A phenylalanine in a loop stood out at this site on an HD-GYP domain-containing protein from Oceanobacillus, next to a helical surface of aromatic, aliphatic and charged side chains. The binder was a 68-residue minibinder that presented two helices to it. All structures and changes in binding described here came from computation, and none was measured.

Target sequence: MKQHDINTYEHSFRVAELMERFGTFLDLEKDTIAQLYQLGKYHDIGKIYIDKNILTKKEKLNDNEYEQIFNHTFYSYELLKNKGYSIEFLLGVLNHHENYNGTGYPFNLRNDEIPFFAHLLRIIDSYDAITNNRAYQKAHSKEYALNELMLLRGEHYHPVYVDKFYQMMKA

Starting binder: ESFIRDFLEAIDRLKSALLAYIRLKRRSDDGDAADLRRAQSRVILSIDQAFEYWMRFRSRRLDELFDL

Here is the predicted structure of the unmutated complex.
């Protein structure tokens, strides 16, 4: 509801529209495209459960592992698991912060260990973060964002899908 | 302390189940539908177990600190 909630709401709808557009560009089946839209819309919904003061302030189980594991992806999963979404959708929610080179979270998955939907969302989530205002960062142009994504091609982003996203956005 | 260890072990089981499922799903030639369904069920069970431990931990901490 405050600035934090408003940014998450608007971010989610922009990501959902790009996910749908990207699914169409990739010539995916209509049911898959519908799931990609819903994934973009709801992937961060678990942030509404997190009281950052409580989670970051009090418990030091295993600092790096614990913080990564208990981010919003588990809460988003829990909110969505009984809504009729496929396991592929739910894995997309859980793994959309994994990096292609294995440096992401929560599981440090790499390459083809990362579920297909998570690869797509990782790219579009980053694009939206670069091109839109955030509490600590000013928006950049589309051309700037696309160049930034390409710098991390094969590092954070699946090289084939980031190339296709680039093609889509330049067309 | 013992609860924390059990929770971290639940996370390890989840990671293992997830990796096994992803590898089976990727190998179309090795596709026994029953094996894939069993691996999928293990992932779902492991997620639910890890989250159940998390909710019990969070509920106790939140109640103690913020009177929730």
């Amino acid at each position: 509801m405050k600035q934090h909630d408003i940014n998450t709401y608007e971010h989610s709808f922009r990501v959902a529209e790009l996910m749908e557009r990207f699914g169409t560009f990739l010539d995916l089946e209509k049911d898959t495209i519908a799931q990609l839209y819903q994934l973009g819309k709801y992937h961060d919904i678990g942030k509404i459960y997190i009281d950052k003061n409580i989670l970051t302030k009090k418990e030091k189980l295993n600092d790096n592992e614990y913080e990564q594991i208990f981010n919003h992806t588990f809460y988003s999963y829990e909110l969505l698991k009984n809504k009729g979404y496929s396991i592929e959708f739910l894995l997309g929610v859980l793994n959309h912060h994994e990096n292609y080179n294995g440096t992401g979270y929560p599981f440090n998955l790499r390459n083809d260990e990362i579920p297909f939907f998570a690869h797509l969302l990782r790219i579009i989530d980053s694009y939206d973060a670069i091109t839109n205002n955030r509490a600590y960062q000013k928006a950049h142009s589309k051309e700037y964002a696309l160049n930034e994504l390409m710098l991390l091609r094969g590092e954070h982003y699946h090289p084939v899908y980031v190339d296709k996203f680039y093609q889509m956005m330049k067309a | 302390e013992s609860f924390i260890r059990d929770f971290l072990e639940a996370i390890d089981r989840l990671k293992s189940a997830l990796l096994a499922y992803i590898r089976l799903k990727r190998r179309s030639d090795d596709g026994d539908a029953a094996d894939l369904r069993r691996a999928q069920s293990r992932v779902i069970l492991s997620i639910d177990q890890a989250f159940e431990y998390w909710m019990r931990f969070r509920s106790r901490r939140l109640d103690e600190l913020f009177d929730l």

At the outset, the binder's first helix lay against that phenylalanine, F107, and the target's I87, E88, L91, L109 and E113. Its second helix covered target F74, Y77, E78, K81, I87 and L94. Each step was built on the best design so far, the reference, and compared with it.

The first step, E to I at position 9 with L to A at position 14, was a predicted gain for binding. Position 9 made no lasting contact either way, and the alanine still met target F107, as the leucine had. The binder shifted, bringing its F7 and I11 onto target I69 and F74 and its R26 into a hydrogen bond with the backbone of target D112, while its V43 left target I87. The smaller side chain may have let the helix settle differently, though the mutations were not tested apart. Both were kept.

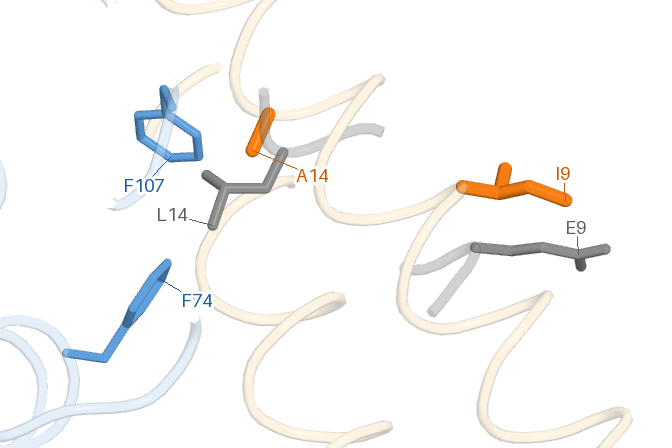
L to A at position 14 and E to I at position 9 with target F74 and F107, old side chains in gray, new ones in orange and target residues in blue. In every panel, a dashed line is a polar contact in that particular model; the text counts only contacts that most of the models share.

The binder with L to F at position 19 and F to K at position 66 was predicted to underperform the reference. The phenylalanine added target L109 to the leucine's contact with E113, while position 66 stayed clear of the target. The pose moved again, gaining contacts with target E59 and E65 but losing others with L109, I87 and F70. That may have been a poor trade, and neither mutation was retained.

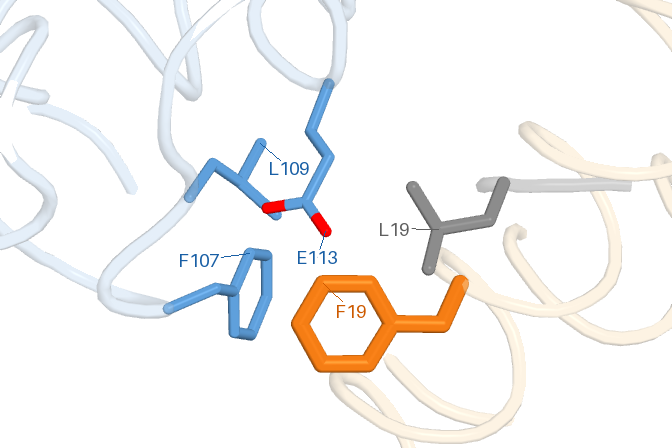
L to F at position 19, with target F107, L109 and E113.

For L to I at position 19 alone, the computed verdict was an improved binder. Isoleucine also reached both L109 and E113 of the target, and binder I22 picked up target P115, although binder R26 lost its hydrogen bond and R58 its contact with target N53. A compact, branched hydrocarbon seemed to suit the surface beside L109. This became the reference.

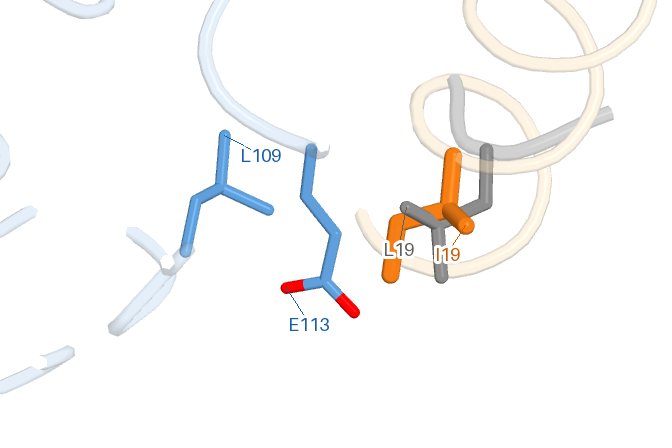
L to I at position 19, with target L109 and E113.

Combining F to K at position 7, Y to F at position 21 and W to I at position 54 gave a predicted gain. F7 had only grazed target F70, whereas lysine formed a salt bridge with target E67. Position 21 gave up its hydrogen bond to target E88 and lay against I87 as well as L91. Tryptophan 54 had hardly reached target Y75, but the smaller isoleucine rested on N71 and F74. Binder L65 and F66 also met target Y49. Any of these could have helped, and all three mutations went forward.

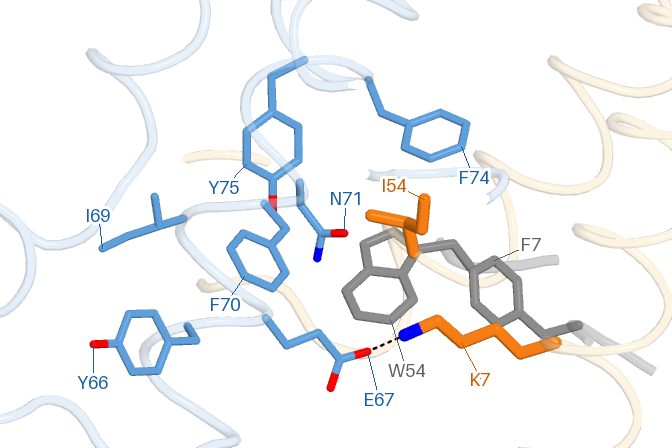
W to I at position 54 and F to K at position 7, with target residues including E67, F70, N71, F74 and Y75.

With L to V at position 62, the binder matched the reference in the prediction. Valine kept the leucine's contacts with target Y49 and Y75, while binder F66 came away from target Y49 and L79. Those contacts apparently counted for little, and the reference stood.

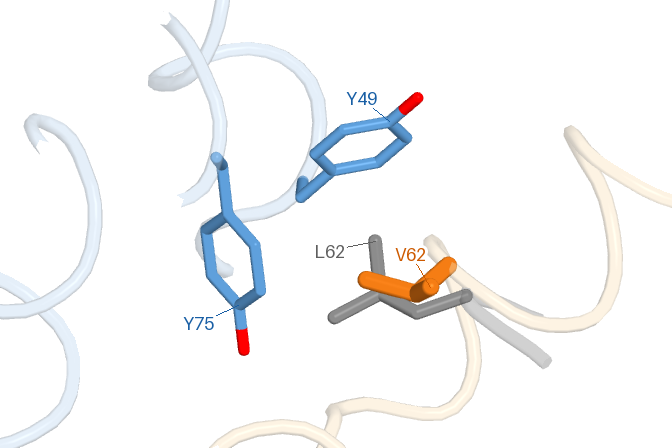
L to V at position 62, with target Y49 and Y75.

F to Y at both positions 51 and 57 yielded an equivalent binder by calculation. Tyrosine 51 covered the same target residues as before, F74, Y75 and E78. Position 57, previously free, hydrogen-bonded to target E67, and binder R58 bonded to the backbone of target Y49, but binder L65 and F66 lost contacts. The gains and losses may have cancelled, and the pair was set aside.

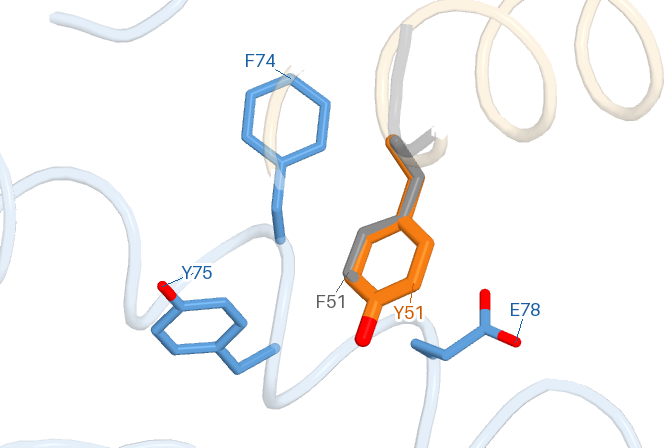
F to Y at position 51, with target F74, Y75 and E78.

D to E at position 35, F to Y at position 51 and L to K at position 62 together were a predicted gain for binding. Position 35 remained off the interface, the ring at 51 kept its three partners, and lysine 62 let go of target Y49 and Y75. Binder R58 now lay against Y49 and made a backbone hydrogen bond with Y75, while binder F66 left target E78. The arginine may have made better use of that tyrosine pair than the leucine had, but no single mutation could be credited. The three entered the reference.

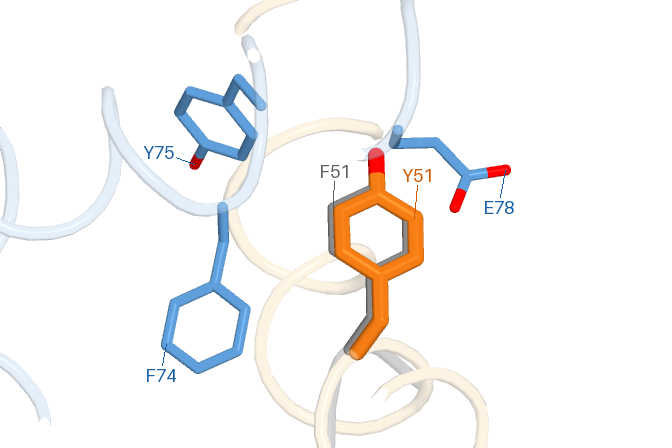
F to Y at position 51, shown against target F74, Y75 and E78.

The binder carrying I to L at position 11, V to L at position 43 and L to A at position 45 was expected to bind about as well as the reference. Position 11 exchanged target F107 for F74, position 43 firmed up a marginal contact with target L91, and position 45 touched nothing steadily. Binder A50 also met target F74. This reshuffling of hydrophobic contacts brought no clear benefit and was not adopted.

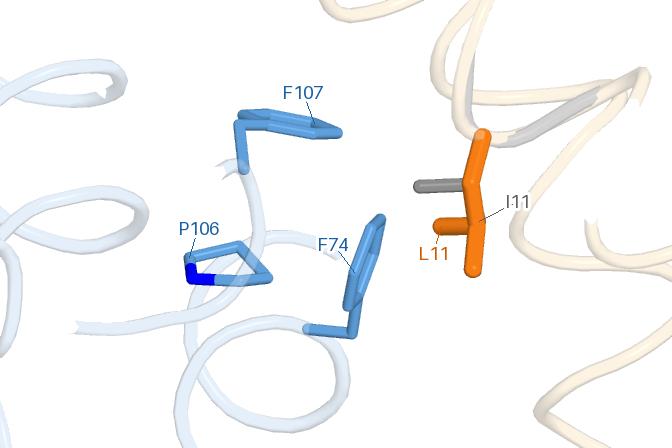
I to L at position 11, with target F74, P106 and F107.

R to M at positions 27 and 58, with R to K at position 61, produced a binder predicted to be impaired. Position 27, in a loop, was away from the target throughout. Methionine 58 still touched target Y75 but lost the backbone hydrogen bond and the contact with Y49, and lysine 61 also left Y49. Arginine's flat guanidinium group can lie well against aromatic rings, so removing two from this patch plausibly mattered. The reference was unchanged.

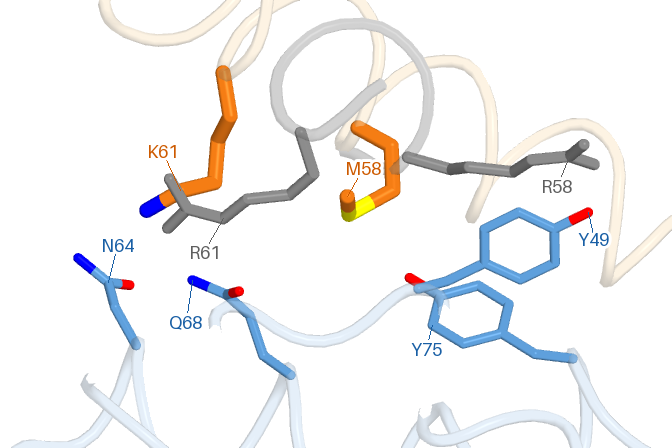
R to K at position 61 and R to M at position 58 with target Y49, N64, Q68 and Y75, the old binder laid onto the new pose.

Q to K at position 40, D to G at position 48 and R to M at position 58 amounted to a predicted loss. Position 40 stayed on target I87. Glycine removed the salt bridge to target K81, along with the close approach to the like-charged E78. Methionine lay against target Q68 and Y75, again without Y49 or the hydrogen bond. Either 48 or 58 could have been responsible, and the variant was dropped.

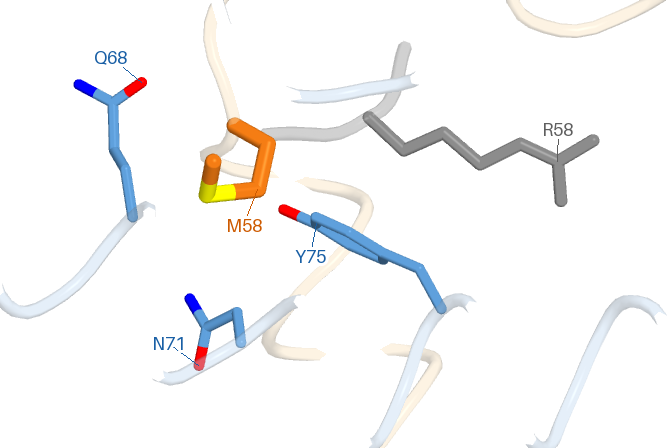
R to M at position 58 with target Q68, N71 and Y75, the old binder superposed on the new pose.

The binder with I to V at position 22 and K to F at position 25 fell short of the reference in the model. Valine still touched target P115, now joined by binder L18. Phenylalanine lay against target E88 but could not replace the lysine's salt bridge, and binder R58 lost its bond to target Y75. Leaving the glutamate without its charged partner was a likely cost. Neither mutation was kept.

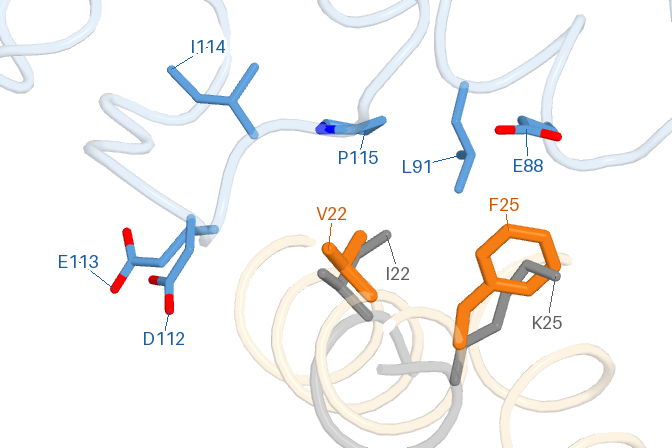
I to V at position 22 and K to F at position 25, with target residues including E88, L91 and P115.

For I to V at position 11, I to K at position 19 and R to K at position 61, the prediction was an impaired binder. Valine stayed on target F107. Lysine 19 kept both neighbours and formed a salt bridge with target E113, but binder R23 lost its own bridge to that residue, so one ion pair seemed merely to replace another. Lysine 61 again left target Y49, only brushing Q68. The reference stayed.

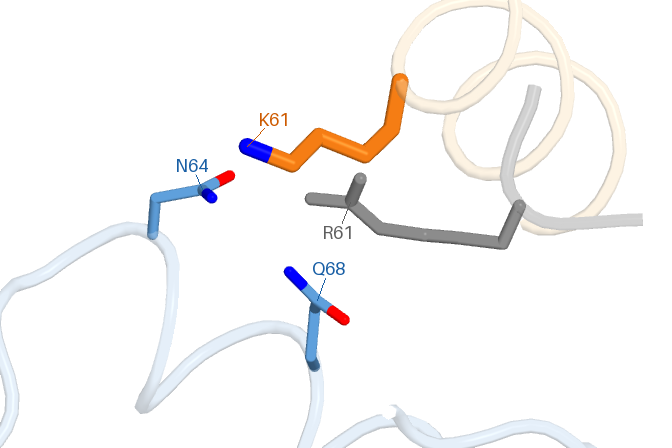
R to K at position 61 with target N64 and Q68, the old binder laid onto the new pose.

I to N at position 19, R to T at position 26 and Q to K at position 40 were a large predicted loss. Asparagine kept target E113 but lost L109. By now the reference's R26 held target D112 through both a salt bridge and a backbone hydrogen bond, and threonine made neither. Position 40 still touched target I87, while binder R23 and R58 lost their bonds to target E113 and Y75. Loosening several holds on one target loop probably explained much of the drop, and the variant was discarded.

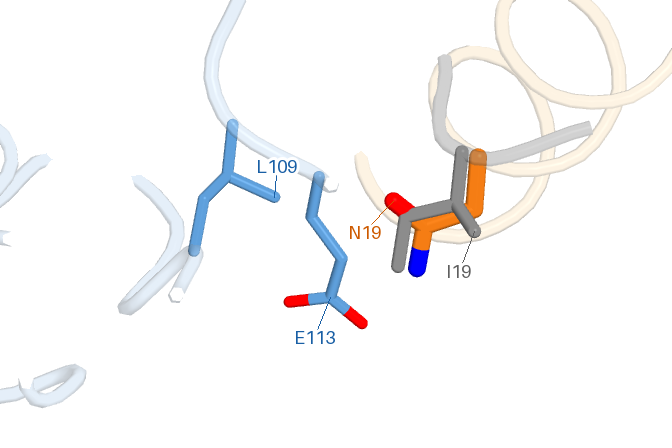
I to N at position 19, with target L109 and E113.

The binder with only D to G at position 48 was computed to underperform the reference. Glycine scarcely reached target E78, the salt bridge to K81 disappeared, and binder R58 lost its bond to target Y75. The aspartate was apparently worth having despite its acidic neighbour, although glycine also tends to destabilize helices. Aspartate was retained.

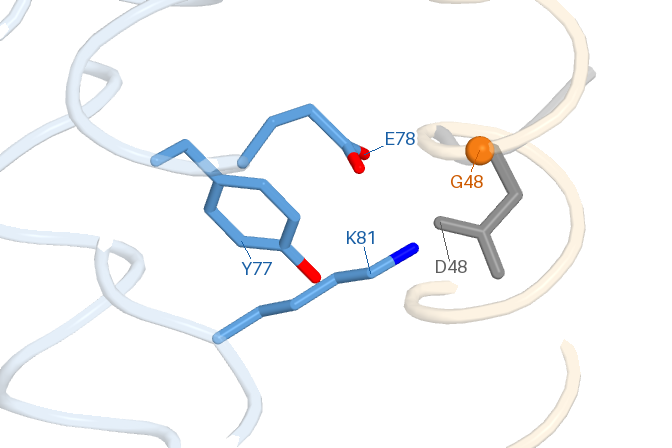
D to G at position 48, with target Y77, E78 and K81.

F to H at position 21, R to E at position 26 and D to Q at position 48 gave a severely impaired binder in the prediction. No reliable pose emerged, so the new contacts were unknown. Judging from the reference, the mutations put a polar ring beside target I87 and L91, set an acid near D112, and removed the charge paired with K81. None was carried forward.

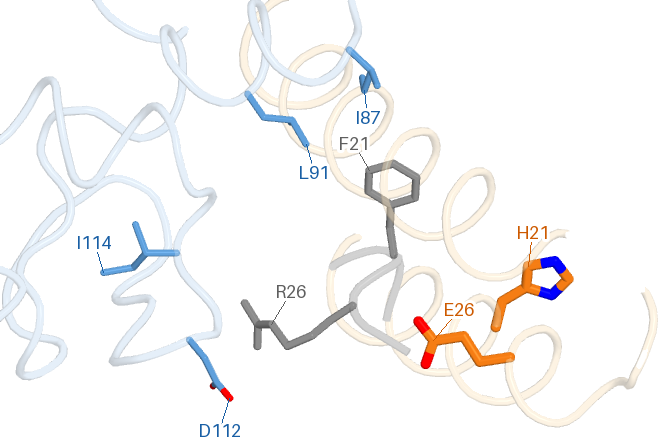
F to H at position 21 and R to E at position 26 with target I87, L91, D112 and I114, the variant laid onto the earlier design's pose.

I to R at position 19 with I to W at position 47 was a large predicted loss, and its placement was also too uncertain to interpret. In the reference, I19 lay on target L109 and E113, and I47 sat among target F74, Y77 and L94. Tryptophan may have been too bulky for that space, and arginine a poor partner for L109, but the effects could not be separated. Both were rejected.

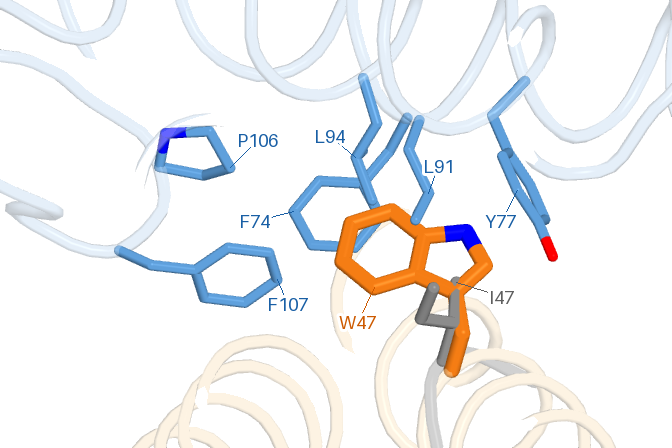
I to W at position 47 with target residues including F74, Y77 and L94, the variant laid onto the earlier design's pose.

The best design overall was therefore the one from the seventh step, with a confidently modelled interface and far better predicted binding than the start. It carried K7, I9, A14, I19, F21, E35, Y51, I54 and K62.

Final binder: ESFIRDKLIAIDRAKSALIAFIRLKRRSDDGDAAELRRAQSRVILSIDQAYEYIMRFRSRRKDELFDL

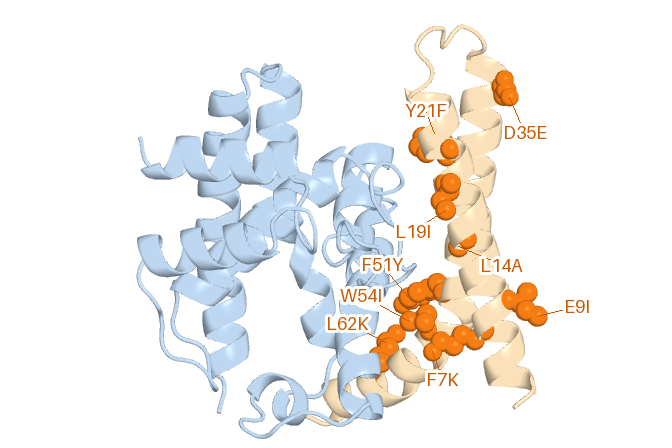
The whole final complex, with the target in pale blue, the binder in pale orange and side chains that differ from the start as orange spheres.

Taken together, the predictions favored a hydrophobic centre with matched charges around it. On the first helix, that meant aliphatic residues at 11, 14 and 18 against target F107, with alanine sufficient at 14, isoleucine at 19 beside L109, and phenylalanine at 21 over I87 and L91. On the second, it meant isoleucines at 47 and 54 and an aromatic ring at 51 around target F74, with arginines at 58 and 61 by Y49. Basic residues at binder positions 7, 23, 25 and 26 answered target E67, E113, E88 and D112, and aspartate at 48 answered K81.

The predictions argued against glycine at 48 and, less directly because the mutations came in groups, against polar or aromatic residues at 19, tryptophan at 47, and giving up the basic side chains at 25, 26 and 58. Only the mutations to isoleucine at 19 and glycine at 48 changed predicted binding when tested alone, so they were the firmest guides.